# Nanobody replacements against toxin ParE1

Target, toxin ParE1 from Planktotalea frisia: MSSFFVSDAASLRINEIYRCTRKTWGDPQARKYILGLFDLFDQLARRERPWRVIPAEFGVQGYFTQYEKHFLFWRKRKDGGISILSILAQNMDVANHLSSDAK

Starting nanobody, numbered sequentially along the chain: QVQLQESGGGLVQAGGSLRLSCAVSGISFSDYGSYWYRQAPGKQRELVAIITRRGGTFYADSAKGRFTISRDNTKNTVYLQMDNLKPEDTAVYYCNARYKDDEYWGQGTQVTVSS

Predicted structure:
């Protein structure tokens, strides 16, 4: 099964991104941003988009992919799908936040 | 040409359940992601749940654990099962279908949860 699962930490990040984008740019832009993000989740679950390995210095095993102004962090699942670990803005302290979200 | 018709709304007591349906015609629904939104009087429209074209799901915090989104592509229909309903769930519920820049909305169905 080539599907995705969103961790609790990633779910909170997605809700925050939706609220912040809606406040700053309006509801149509927030819908577009979130829908594109979930479309990317489907594409990664099917291995249809490129990805990179999380640098070892962050202490978290997995992969990352850029989506607009955010980095998406994820792992492969044994069932062939993916788990979404976190989604962090590119200007955030990734090492600190990613370690917390991944556990 | 493209039509989304919600049904299954109504009045229900707190703690009860409802199942909303959204029948989609005029497009090949299997290519579209689908969403449930709601809008309570005096509030902004808010996301409730997402189901991607491949069946991945996501729930807003207010819906997680109580609501279940599902789809039946053979019937071109998306569902929202709402359990343990609360008065704050009272709203007009809208379904939506989207693929790239194509986005379609239903007319909405009223859900009223009495205390």
């Amino acid at each position: 099964m080539s599907s995705f699962f969103v961790s609790d930490a990633a779910s909170l990040r997605i809700n925050e991104i939706y609220r912040c984008t809606r406040k700053t740019w309006g509801d149509p832009q927030a819908r577009k941003y979130i829908l594109g993000l979930f479309d990317l989740f489907d594409q990664l679950a099917r291995r249809e988009r490129p990805w990179r390995v999380i640098p070892a210095e962050f202490g978290v095993q997995g992969y990352f992919t850029q989506y607009e102004k955010h980095f998406l962090f994820w792992r492969k699942r044994k069932d062939g799908g993916i788990s979404i670990l976190s989604i962090l803005a590119q200007n955030m302290d990734v090492a600190n936040h990613l370690s917390s979200d991944a556990k | 040409q493209v039509q989304l018709q919600e049904s299954g709304g109504g009045l229900v007591q707190a703690g009860g359940s409802l199942r909303l349906s959204c029948a989609v015609s005029g497009i090949s629904f299997s290519d579209y992601g689908s969403y449930w939104y709601r809008q309570a009087p005096g509030k902004q429209r808010e996301l409730v749940a997402i189901i991607t074209r491949r069946g991945g799901t996501f729930y807003a915090d207010s819906a997680k654990g109580r609501f279940t989104i599902s789809r039946d592509n053979t019937k071109n229909t998306v569902y929202l099962q709402m359990d343990n309903l609360k008065p704050e769930d009272t709203a007009v519920y809208y379904c939506n279908a989207r693929y790239k820049d194509d986005e379609y909305w239903g007319q909405g169905t009223q859900v009223t949860v009495s205390s």

All structures and effects here were computed by a predictive model, and nothing was measured in a lab.

## Arg54His

In the binder's CDR2, Arg54 lay against target Asp42 and Arg46. Histidine gave much higher predicted affinity, and this mutant became the parent sequence. His54 kept both neighbors, probably with less repulsion from the positive Arg46. Binder Leu47 and Asp61 also gained backbone hydrogen bonds with target Tyr18 and Asn15, respectively.

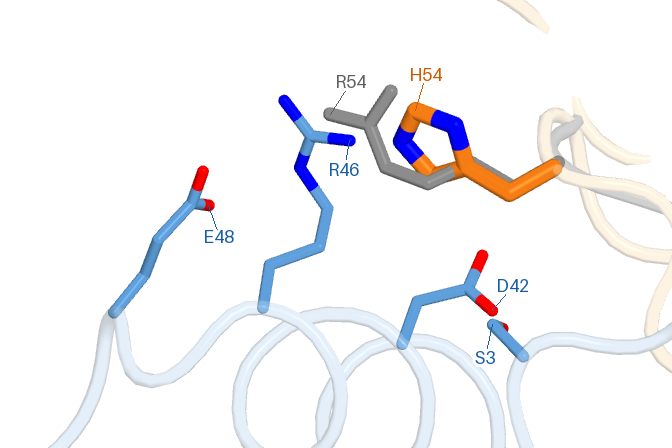
Arg54His near target Asp42 and Arg46, with the old side chain gray, the new one orange and target residues blue. Only one of the repeated predictions is pictured each time, with dashes for its possible hydrogen bonds; the text counts only contacts that most of the models share.

## Thr52Lys+Arg98Ile

Thr52 touched target Phe4 and Phe38 and hydrogen-bonded to Asp42, while Arg98 in CDR3 rested on target Leu35. The mutant scored far below the parent sequence. The model could not place it reliably, so neither replacement can be singled out.

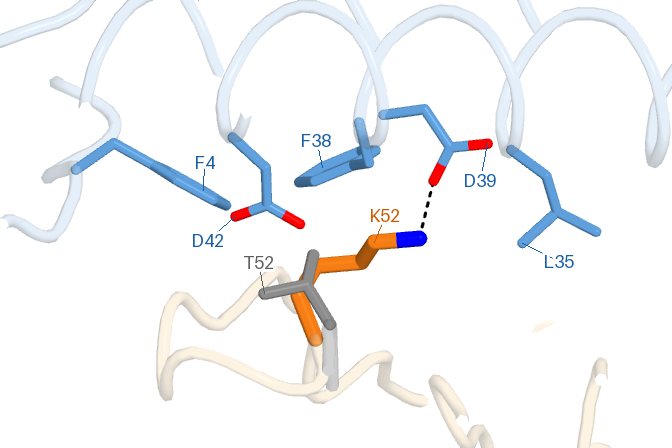
Thr52Lys with target Phe4, Phe38 and Asp42.

## Arg98Lys

Arg98, beside target Leu35, was next replaced alone. Predicted binding was reduced. Lysine retained both the positive charge and the Leu35 contact, leaving the loss unexplained.

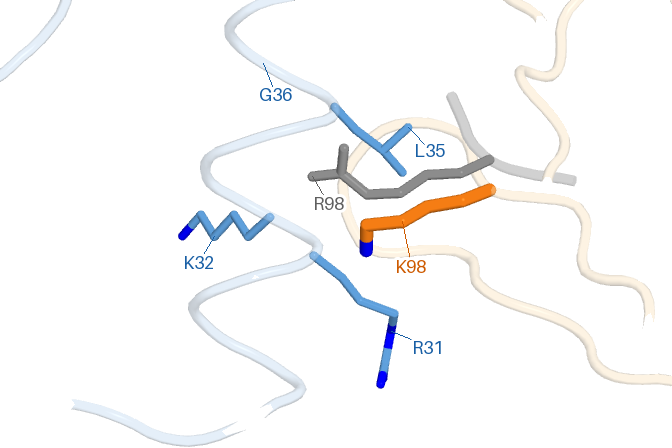
Arg98Lys with target Arg31, Lys32 and Leu35.

## His54Arg+Arg98Met

His54 contacted target Asp42 and Arg46, and Arg98 contacted target Leu35. This pair was predicted to be strongly deleterious. Met98 reached target Lys32 as well as Leu35, but Arg54 again put a positive charge beside Arg46. That repulsion likely contributed, since it undid the earlier gain.

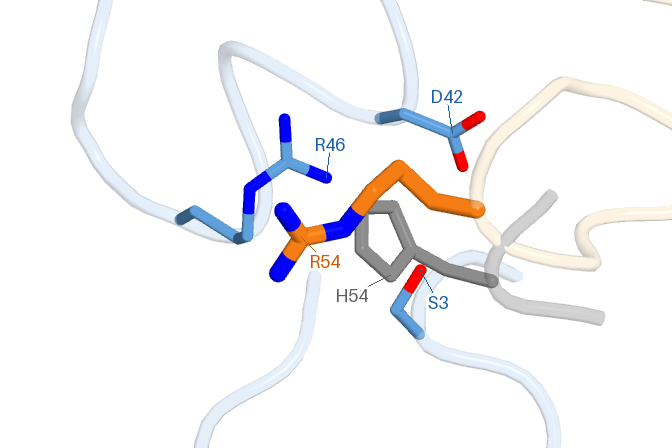
His54Arg with target Ser3, Asp42 and Arg46.

## Phe58Leu

The binder's Phe58 in CDR2 sat against target Ser11, Ile14 and Phe38. With leucine, the nanobody was far less likely to bind, by the model. It adopted another pose, with Leu58 among the target's own Phe58, Phe64, Phe71 and Phe73. The broad aromatic ring probably anchored the original site better than a smaller, branched side chain could.

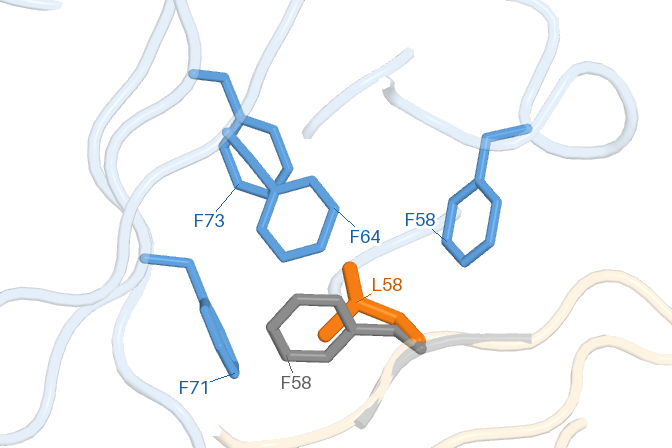
Phe58Leu with target Phe58, Phe64, Phe71 and Phe73, the old binder overlaid on the new pose.

## Ser30Gly+Thr52Ala

Ser30 in CDR1 had no consistent target contact, whereas Thr52 touched target Phe4, Phe38 and Asp42. Predicted binding was improved, making this the new parent sequence.

Gly30 made no lasting contact either, and Ala52 kept only Phe4, giving up the hydrogen bond to Asp42. However, binder Arg53 and Gly56 gained backbone hydrogen bonds with target Asp42 and Ser3, respectively. A smaller residue at 52 may have let the loop settle closer, though the two replacements were not separated.

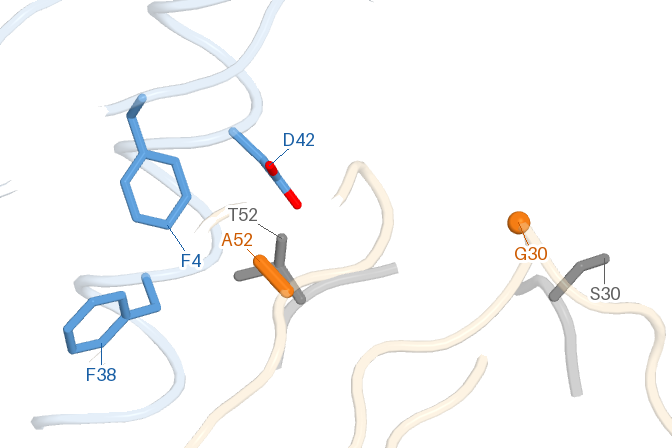
Thr52Ala, from Ser30Gly+Thr52Ala, with target Phe4, Phe38 and Asp42.

## His54Lys

In the updated parent sequence, His54 leaned on target Arg46. Predicted affinity was far lower with lysine. Lys54 reached target Asp42 but brought its charge close to Arg46, and the backbone bonds from binder Arg53, Gly56 and Asp61 disappeared. As with arginine, a long, positive side chain seemed to unsettle the interface.

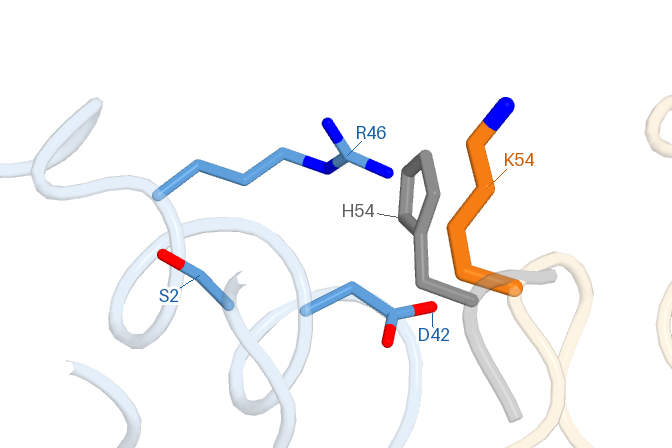
His54Lys with target Ser2, Asp42 and Arg46.

## Tyr35Arg+Phe58Lys

Binder Tyr35 touched target Arg31 and Leu35, and binder Phe58 covered target Ser11, Ile14 and Phe38. The mutant scored far below the parent sequence. No dependable pose emerged. Both replacements put charges where rings had met partly hydrophobic surfaces, so either could have been responsible.

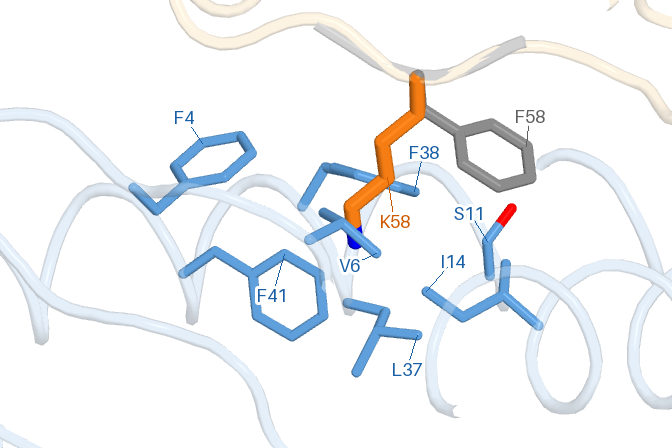
Phe58Lys with target Ser11, Ile14 and Phe38, the mutant overlaid on the earlier pose.

## Thr57Leu+Phe58Tyr

Thr57 only grazed target Phe4 and Val6, next to the binder's Phe58 on target Ser11, Ile14 and Phe38. Predicted binding was greatly reduced. Leu57 stayed peripheral, while Tyr58 kept the ring's contacts and added a hydrogen bond to target Asn15. Binder Asp61, however, lost its backbone bond with Asn15 and its salt bridge with target Arg19. The added hydroxyl may have competed for Asn15, although Leu57 cannot be excluded.

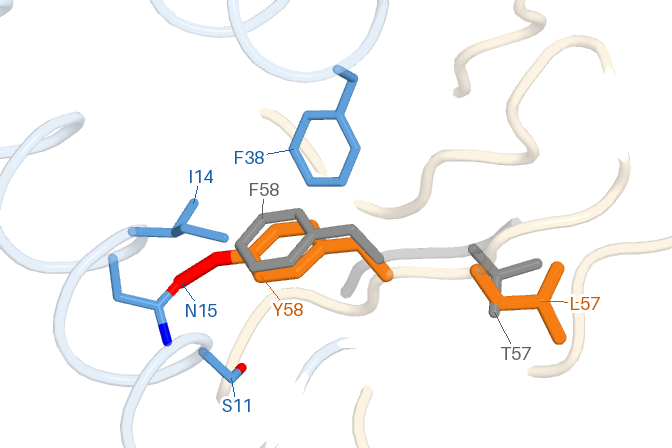
Phe58Tyr, from Thr57Leu+Phe58Tyr, with target Ser11, Ile14, Asn15 and Phe38.

## His54Tyr

His54, against target Arg46, was exchanged for a larger, neutral ring. This was predicted to be strongly deleterious. Tyr54 touched target Met1, Asp42 and Arg46, but binder Arg98 lost the parent sequence's salt bridge to target Asp39, and Asp61 lost its backbone bond with target Asn15. Bulk, as well as charge, therefore appeared to matter here.

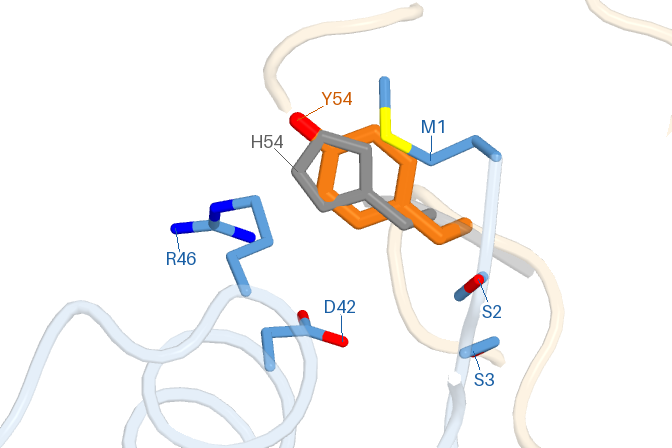
His54Tyr with target Met1, Asp42 and Arg46.

## Ala52Asn+His54Tyr

Ala52 contacted target Phe4, and His54 contacted target Arg46. Predicted affinity was much lower. Asn52 traded Phe4 for a hydrogen bond to target Asp42, and Tyr54 met Asp42 and Arg46, while the backbone bonds from binder Arg53 and Gly56 were lost. Tyr54 had already been costly alone, and asparagine did not rescue it.

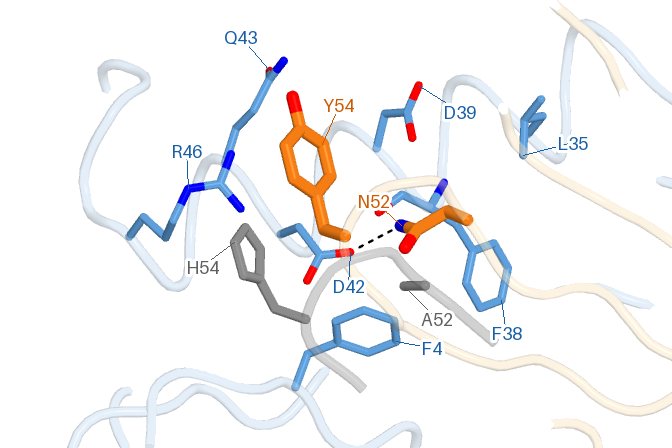
Ala52Asn+His54Tyr with target Phe4, Asp42 and Arg46.

## Arg98Leu

Arg98 lay along target Leu35 and formed a salt bridge with Asp39. By the model, the leucine mutant was much less likely to bind. Leu98 touched target Lys32 and Leu35 but could not pair with Asp39, which engaged binder Arg53 instead. Backbone bonds from binder Leu47, Arg53 and Gly56 vanished, suggesting that arginine helped keep the wider interface aligned.

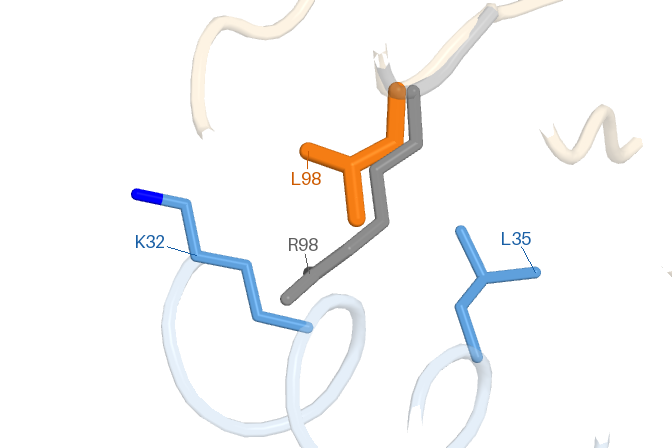
Arg98Leu with target Lys32 and Leu35, the old binder overlaid on the new pose.

## Gly55Ser+Tyr59Trp

In CDR2, Gly55 brushed target Ser3, and Tyr59 made a backbone hydrogen bond with target Asn15. Predicted binding was sharply reduced. The mutant had no reliable placement, so its contacts offer no explanation, though both replacements added bulk.

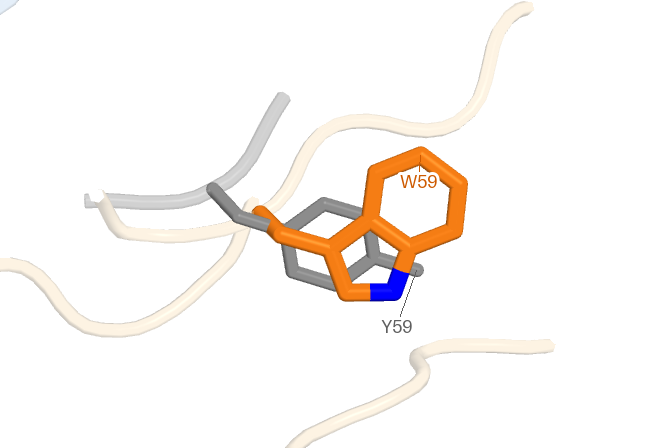
Tyr59Trp in the mutant overlaid on the earlier pose, with no target residue near enough to draw.

## His54Arg

His54, still beside target Arg46, was returned to arginine without another replacement. The mutant scored below the parent sequence. Arg54 found a hydrogen bond to target Ser2, which apparently did not offset its renewed repulsion from Arg46.

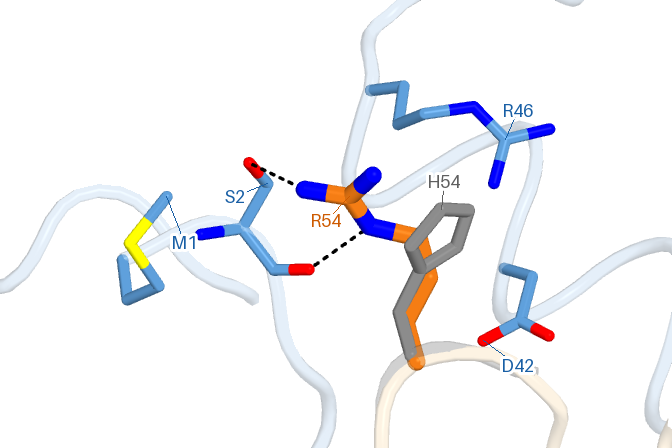
His54Arg with target Ser2, Asp42 and Arg46.

## Tyr59Ile

Tyr59's link to target Asn15 was a backbone hydrogen bond. Isoleucine was predicted to be deleterious. Ile59 merely skimmed target Ser11, and the Asn15 bond was lost, along with binder Gly56's bond to target Ser3. The tyrosine ring may have supported the local backbone shape.

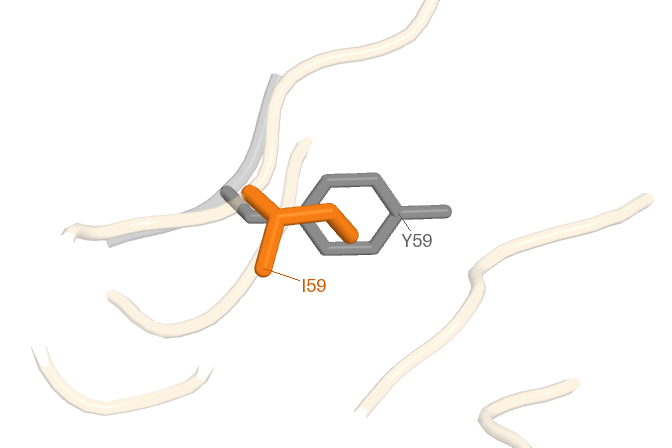
Tyr59Ile, with no target residue near enough to draw.

## Tyr35Gln+Arg98Pro

Tyr35 spanned target Arg31 and Leu35, while Arg98 engaged target Leu35 and Asp39. Predicted affinity was far lower. Both new residues still touched Leu35, but Gln35 lost Arg31, and binder Arg53 took over the Asp39 salt bridge. Those losses, or proline's constraint on CDR3, could account for the drop.

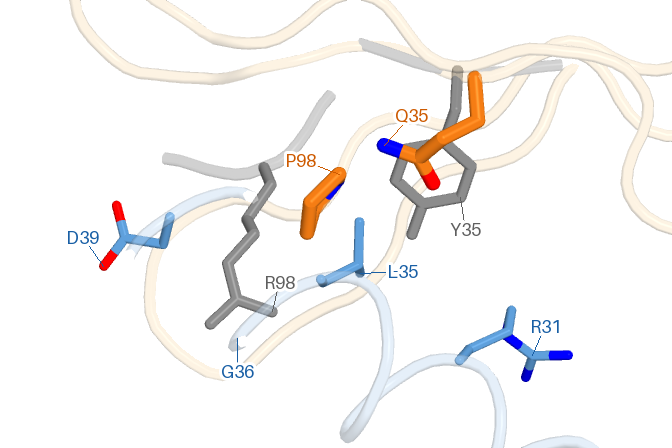
Tyr35Gln+Arg98Pro with target Arg31, Leu35 and Asp39.

## Tyr59Met

Tyr59, with its backbone bond to target Asn15, was replaced by flexible methionine. The model rated this mutant less likely to bind. Like isoleucine, Met59 lost that bond and only grazed target Ser11, suggesting that the missing tyrosine mattered more than branching.

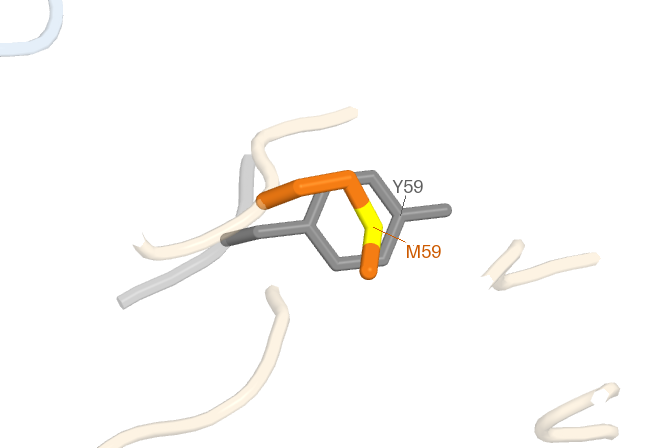
Tyr59Met, with no target residue near enough to draw.

## His54Ser+Thr57Ile

His54 rested on target Arg46, and Thr57 had marginal contact with target Phe4 and Val6. The mutant scored above the parent sequence and took its place.

Ser54 nestled against target Met1 and Ser3, hydrogen-bonding to Ser3 and Asp42 through both side-chain and backbone atoms. Binder Arg98 also fitted more closely against target Asp39, while Ile57 stayed marginal. The small, polar serine is the likelier source of the gain, but it was not tried alone.

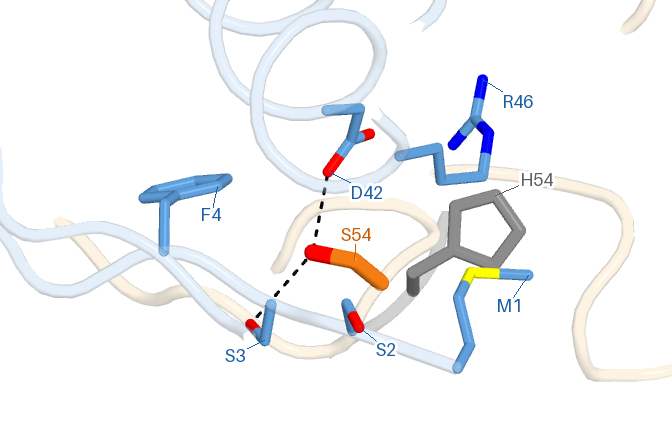
His54Ser with target Met1, Ser3, Asp42 and Arg46.

## Arg53Lys+Phe58Ile

Arg53 touched target Met1, made a backbone bond with Asp42 and lay near the like-charged Arg46. Binder Phe58 contacted target Ser11, Ile14, Asn15 and Phe38. Predicted binding was greatly reduced. The pose changed, leaving Lys53 without a regular partner and Ile58 against target Pro55, Phe58, Phe64 and Phe71. The resemblance to Phe58Leu points to the lost ring as a likely cause.

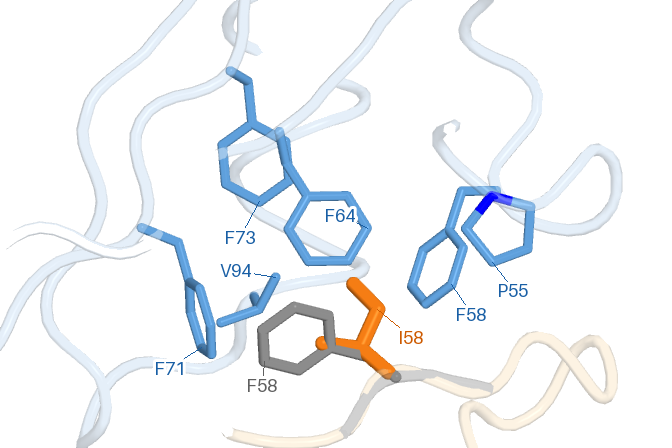
Phe58Ile with target Pro55, Phe58, Phe64 and Phe71, the old binder overlaid on the new pose.

## What ParE1 wants from a binder

The best design carried Ser30Gly+Thr52Ala+Arg54Ser+Thr57Ile and scored far above the start, with a confidently modelled interface.

Final nanobody: QVQLQESGGGLVQAGGSLRLSCAVSGISFGDYGSYWYRQAPGKQRELVAIIARSGGIFYADSAKGRFTISRDNTKNTVYLQMDNLKPEDTAVYYCNARYKDDEYWGQGTQVTVSS

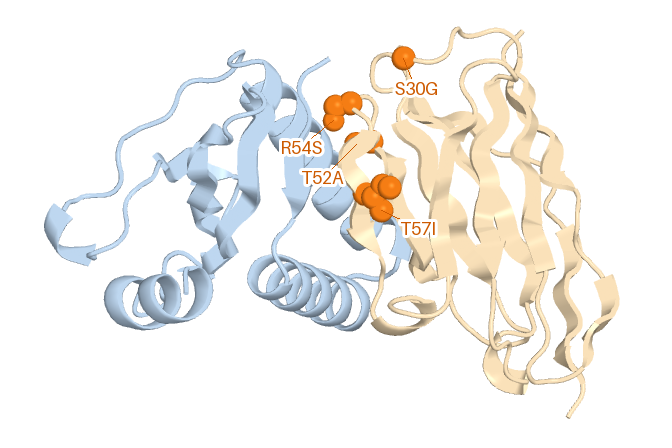
The final complex, with the target pale blue, the binder pale orange and the side chains that differ from the start as orange spheres.

The predictions favor phenylalanine at binder position 58, against target Ile14 and Phe38, and arginine at 98, lying along target Leu35 and pairing with Asp39. They also favor keeping Tyr59, whose backbone bonds with target Asn15. Every mutant that changed one of these scored lower, as did those replacing Tyr35, though it was never changed alone.

Near target Phe4, Ser3 and Asp42, the model preferred small residues: alanine at 52 and serine at 54, each introduced with another replacement. Position 54 should avoid positive charge beside target Arg46, and bulk such as tyrosine. An extra contact was seldom enough when backbone hydrogen bonds were lost elsewhere, so the predictions favor side chains that preserve the close fit of CDR2.